Mutating a minibinder against a Bacillota flavodoxin-like protein

The target was a flavodoxin-like domain-containing protein from Bacillota.

Target sequence: MRVLIMHSGEGKIADLAQSLQRSFEKEGSRADLVSAAEGSTPISSAPYDLVCLLSSFSGLFKPKVPVEIDNILKRCTRLEGKKGAAFVPAKLGSTKALRLLMSLMERQGMIVDYFSTLSSPADAQSAAQRLASTAR

Starting minibinder: SGLTVAEIAEELDLDEEDLEEDIEFPPGGREIFLAAVAHKRRLKAAGVSEDEILEAFDRVFDEAEDDPEKILAKLEAAVERLLQ

Folding the sequences together gives this model.
């Protein structure tokens, strides 16, 4: 399986994205890692079977994701019908933040049928195992 | 008796699952959320929209602060600004 992993680019979420990449590779998949905070080059999702989006968020009551998340989704092409997975950090407000992140991906025409919070490399490994097994 | 976690979550438009860990720890967490409920009710009675209230509260909670008394004071200051 070929996986594209996009993330908002801040500290812990960037580290968790790297852990997710390593976990997919441990499961026998190829995973490319892209920071939304870096670059403006268009990204084609066409080579990938799965697109994962990891975002930090602010706001407890009215969560918001970094503008870079909107920007990277606009930089991606061929997202219509693409399988997606959404991730945010495990903290207060994460349920609303996940729903927001999923809605942004679905607005691009993605099919987002996996979502979870991440707090550790073990969480990333569990997500990669489940996503890799579902793809087979 | 006070409000349950479920009642606090409903009043503040929070998810109960997210709230349960923070309301019991650290000390003072429950007091902060109960104060937020009381402030929200007062602001709504004064005609402030729920969206505006919750956005103001988010600005308070987004600041890194561990001292419950300082958080409560910031909430009170946000209420004063909204009532002007």

All structures here were computed rather than measured, as was every verdict on whether a mutation helped, hurt or preserved binding.

1. Under D51Y+D62E, the predicted interface became weaker than that of the starting binder, which remained the reference (the best design so far). Binder D51 had formed a salt bridge with target K62, and binder D62 had hydrogen bonded to the backbone of target G59. Tyrosine removes the first charge and glutamate lengthens the second side chain. The mutant could not be placed reliably on the target, so its contacts were unknown and neither mutation could be singled out.

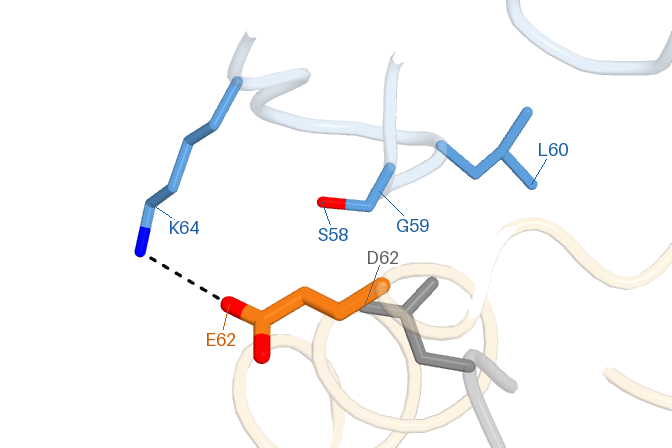
D62E near target S58, G59, L60 and K64, with the old side chain gray, the new one orange and target residues blue. Throughout, dashed lines are the polar contacts of just the one model drawn; the text goes by what most predictions agree on, which may be fewer bonds.

2. Introducing D18E+A36M raised predicted binding, and this became the reference. In helix 2, binder D18 had hydrogen bonded to target T95 and the backbone of S94 and T95. The longer E18 kept those bonds and also reached the G93 backbone, where a helix begins and exposed NH groups typically welcome a carboxylate. In helix 3, binder M36 met target F61, with which alanine had made no lasting contact. Either mutation could have driven the gain, which came despite binder D15 losing its salt bridge to target R99.

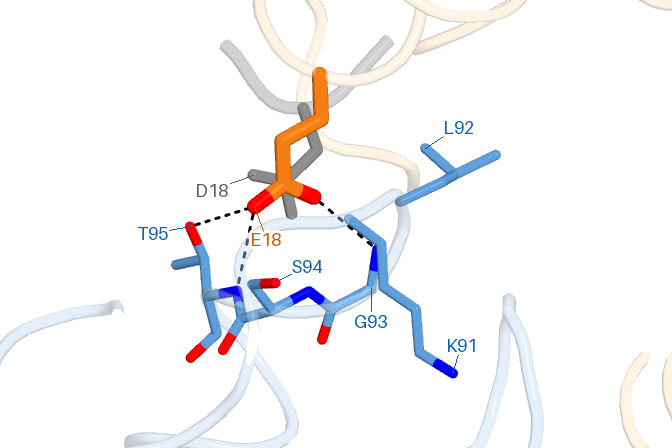
D18E beside the target stretch from K91 to T95.

3. Against the target, the D22F+L72R variant was predicted to outperform the reference, and replaced it. Binder D22 in helix 2 had touched target L92 and hydrogen bonded to its backbone. F22 gave up that bond but lay across target A90, K91 and L92, a loop offering nonpolar surface to a ring. Binder position 72 in helix 5 had no consistent target contact before or after, making F22 the likelier cause, though the pair was not separated.

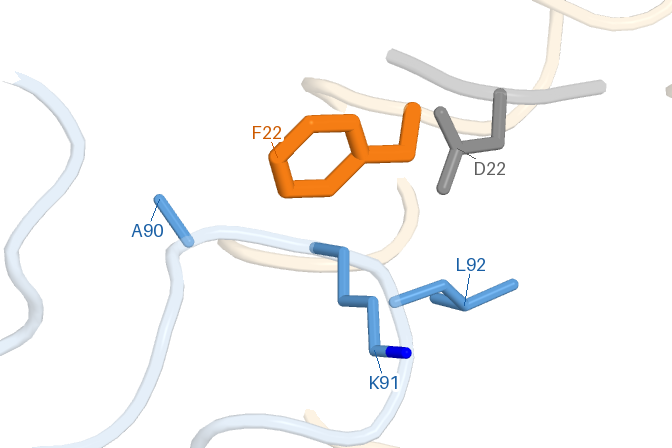
D22F with target A90, K91 and L92.

4. Under F22Y, the modelled interface was neither stronger nor weaker, so F22 stayed. Binder Y22 still rested against target K91 and L92 but no longer against A90. The ring seemed to be what counted, with the hydroxyl bringing no net benefit.

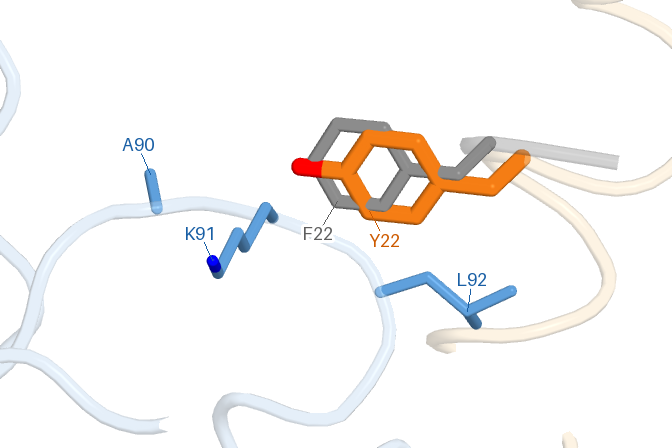
F22Y alongside target A90, K91 and L92.

5. Introducing M36L left predicted binding intact, and the reference kept M36. Both side chains touched target F61 from binder helix 3. That ring apparently accepted a flexible or a branched hydrophobic neighbor about equally well.

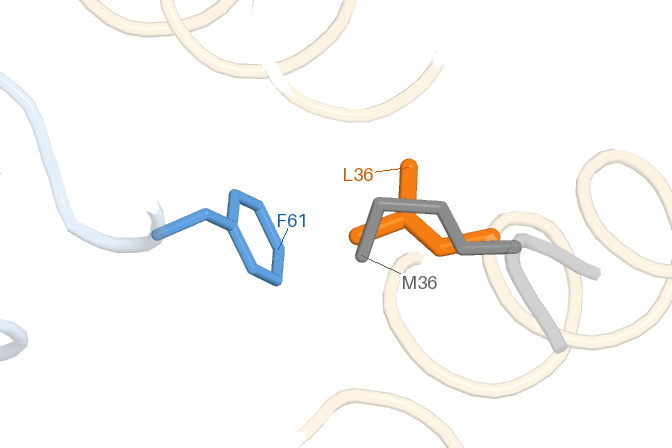
M36L next to target F61.

6. The L12F+D58M variant was predicted to perform far worse than the reference and was dropped. Binder position 12 in helix 1 touched target F61 with either side chain. In helix 4, however, binder D58 had hydrogen bonded to the backbone of target L60, F61 and K62, and M58 merely leaned on that loop. Losing a carboxylate that could gather the loop's NH groups was the most plausible cause. The bulkier F12 may have contributed, and binder M36 also lost touch with target F61.

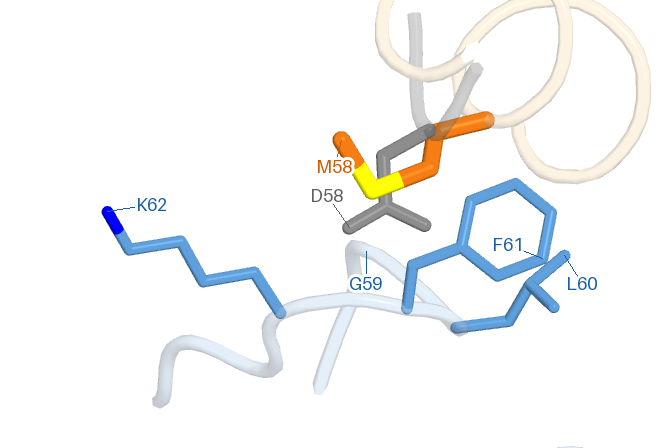
D58M against target G59, L60, F61 and K62.

7. Under D51F, the predicted interface weakened, so D51 was retained. The salt bridge from this helix 4 position to target K62 gave way to simple packing, and binder L54 lost its contact with the same lysine. A ring appeared to be a poor substitute for a negative charge here, consistent with design 1.

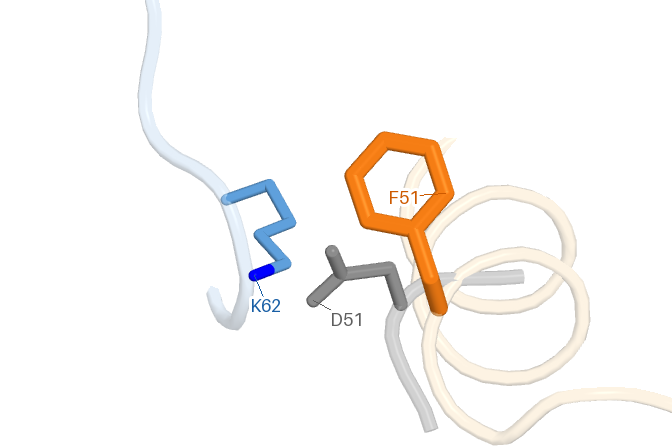
D51F beside target K62.

8. Introducing L54G raised predicted binding and gave a new reference. Binder L54 in helix 4 had pressed against target F61 and K62, whereas glycine only grazed them. Meanwhile, binder L14 gained contact with target L60, while binder E18 stopped packing against target S94 and binder F61 against target L60. Removing bulk may have let the target loop settle more comfortably, but the contacts did not clearly explain the gain, and glycine usually destabilizes a helix.

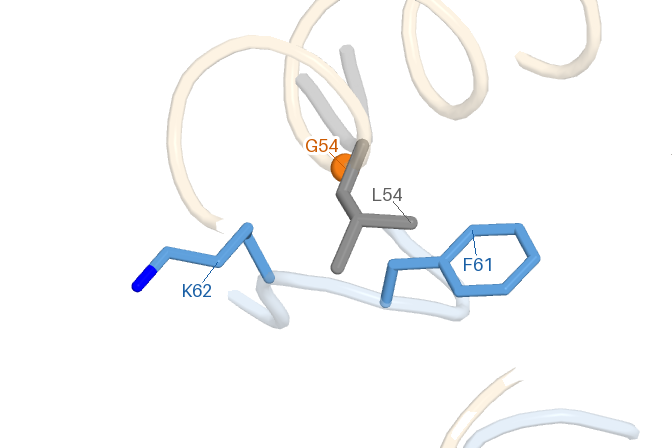
L54G with target F61 and K62.

9. Against the target, L14W+D15K fared far worse than the reference in the prediction and was discarded. Both positions lay in the binder loop before helix 2. Binder L14 had nestled against target L60 and F61, while W14 touched F61 and L92 and hydrogen bonded to the L60 backbone. Binder K15 touched target T95 just as D15 had, but put a positive charge near target K96 and R99. Binder E18 also lost its bond to the target S94 backbone. Crowding, charge repulsion or both could have been responsible.

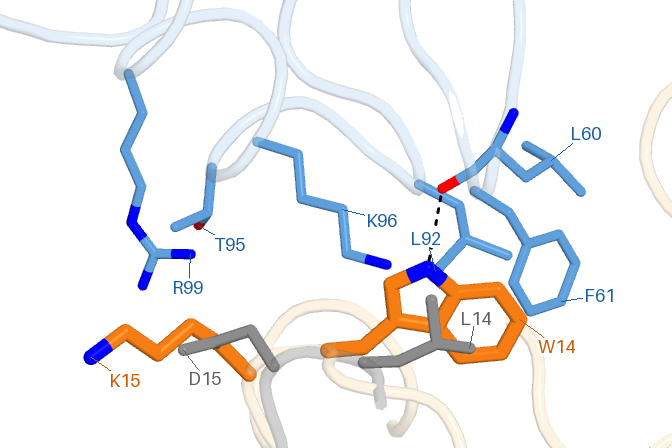
L14W+D15K amid target L60, F61, L92, T95, K96 and R99.

10. Under L19Y, the modelled interface became weaker, and L19 stayed. This helix 2 position only brushed target L92 as either residue, so the larger ring bought no real contact. Binder F61 regained its contact with target L60, which left the decline without an evident explanation at the interface.

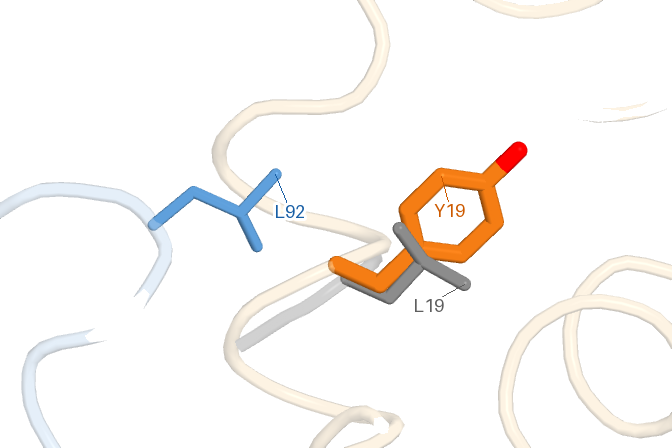
L19Y near target L92.

11. Introducing L14V+F57V sharply lowered predicted binding, and neither mutation was kept. Binder V14 still touched target L60 and F61, and binder V57 in helix 4 still touched target F61, as their predecessors had. Only the contact between binder F33 and target L60 disappeared. The smaller side chains probably filled the space around these hydrophobic target residues less snugly, and valine also suits a helix poorly.

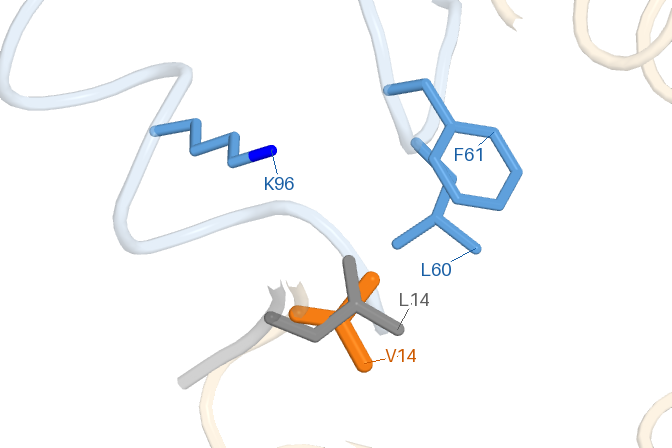
L14V with target L60, F61 and K96.

12. The binder's F61L variant was predicted to perform better against the target than the reference, and took its place. In the outgoing reference, binder F61 in helix 4 had no persistent target contact, whereas L61 sat against target L60. The smaller, nonplanar leucine presumably fitted this spot more readily than the ring, which had made that contact only in some designs.

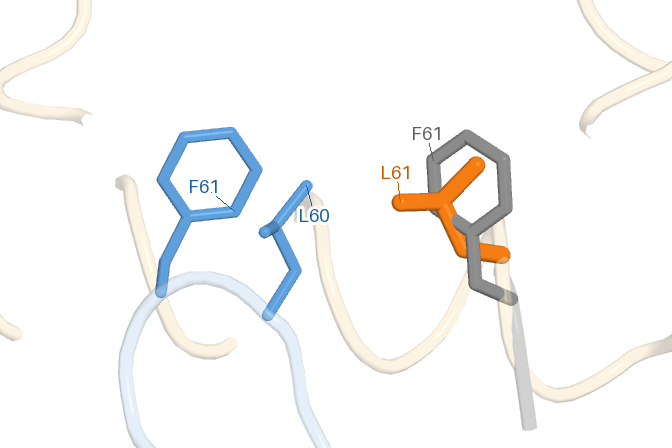
Binder F61L beside target L60 and F61.

13. Under G29F, the predicted interface grew weaker, so the glycine remained. Neither residue at this binder loop position held a contact with the target, yet binder F22 lost its packing against target A90, and binder D51 its packing against target K62. The effect looked indirect, perhaps because the loop relied on a backbone shape that glycine adopts easily.

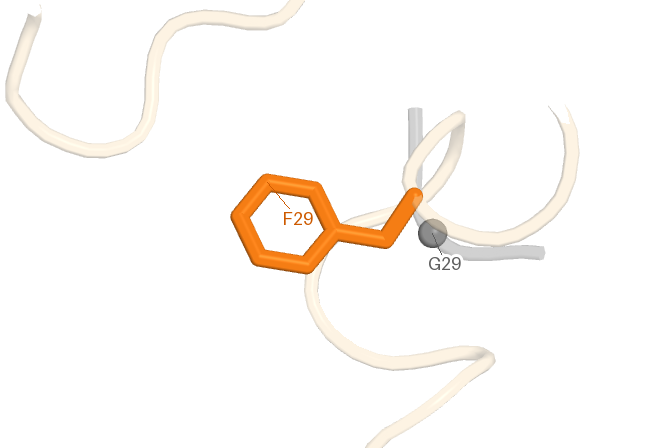
G29F, with no target residue close enough to be drawn.

14. Introducing F22E lowered predicted binding, and the reference stood. Binder E22 touched target L92 and hydrogen bonded to its backbone, much as D22 once had, but gave up the ring's contacts with A90 and K91. The bond apparently did not repay the lost coverage, which supported F22 as the useful part of design 3.

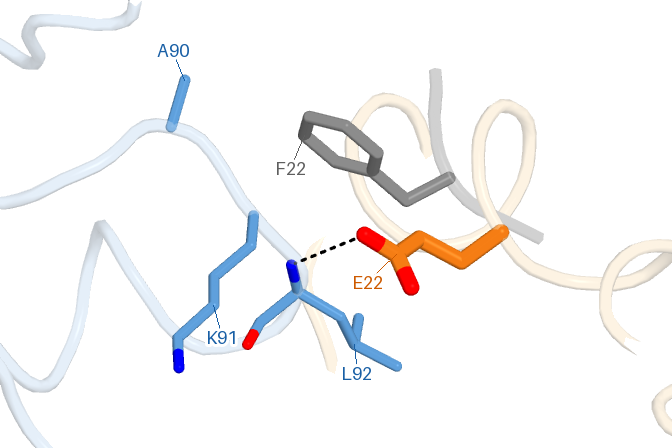
F22E by target A90, K91 and L92.

15. Against the target, the F22L variant was predicted to do far worse than the reference and was set aside. Of the target residues under the ring, binder L22 reached only L92, and binder E18 and F33 both lost their packing against that leucine. Hydrophobicity alone was evidently not enough. Leucine offered neither the broad face of phenylalanine or tyrosine nor glutamate's hydrogen bond, which may be why it fared worst.

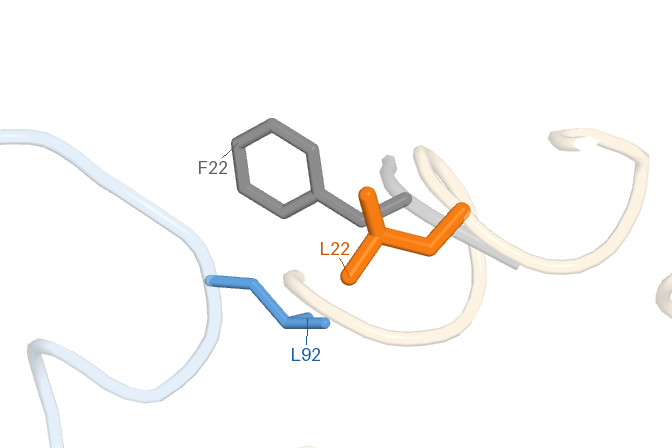
F22L near target L92, with the old binder laid onto the new pose.

16. Under E55D+R59E, both in helix 4, the predicted interface was about as strong as before, and the reference was kept. Binder E55 had lain against target K62, and D55 added a salt bridge to it. However, the bridges from binder D51 to target K62 and from binder D13 to target K96 disappeared. Binder position 59 stayed out of regular contact as either residue. The lysine seemed simply to have exchanged acidic partners.

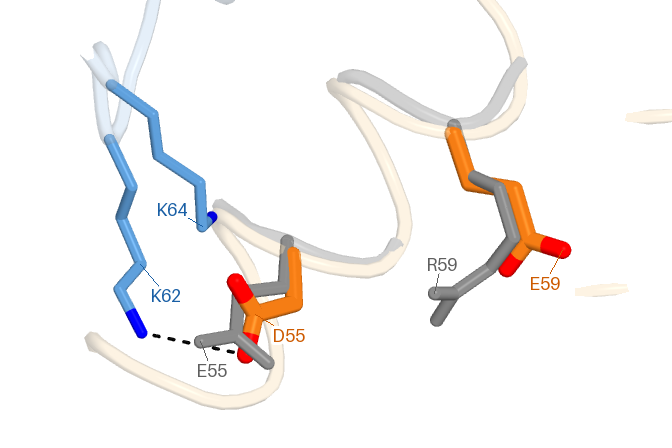
E55D+R59E with target K62 and K64.

The best design overall was design 12, which carried D18E+D22F+A36M+L54G+F61L+L72R. It was predicted to bind far better than the starting binder, with a confidently modelled interface.

Final sequence: SGLTVAEIAEELDLDEEELEEFIEFPPGGREIFLAMVAHKRRLKAAGVSEDEIGEAFDRVLDEAEDDPEKIRAKLEAAVERLLQ

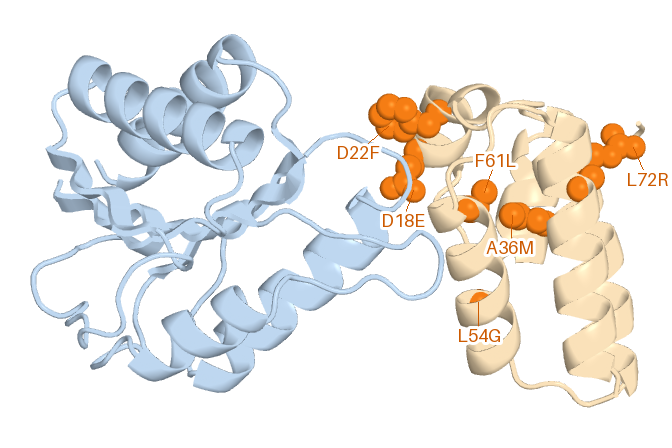
The final complex, with the target pale blue, the binder pale orange and side chains that differ from the start as orange spheres.

The predictions favored a binder that gripped two target segments, G59 to K62 and A90 to K96, with carboxylates for the backbone and hydrophobic side chains for the exposed nonpolar residues. On the first segment, binder D58 bonded to the loop backbone, while binder L12, L14, F33, M36, F57 and L61 enclosed target L60 and F61. Methionine or leucine served at binder position 36, leucine beat phenylalanine at 61, and glycine beat leucine at 54. Target K62 preferred an acidic partner, supplied by binder D51.

On the second segment, the predictions favored binder E18 bonding to target G93 through T95, and an aromatic ring at binder position 22 lying over K91 and L92, with binder D13 paired to target K96. They disfavored leucine or glutamate at binder position 22 and aromatics at 19, 29 or 51. Swapping L14 for a much larger or smaller residue, shrinking F57, enlarging L12, placing lysine at 15 and removing the D58 carboxylate also looked worth avoiding, although each was tested only as part of a pair.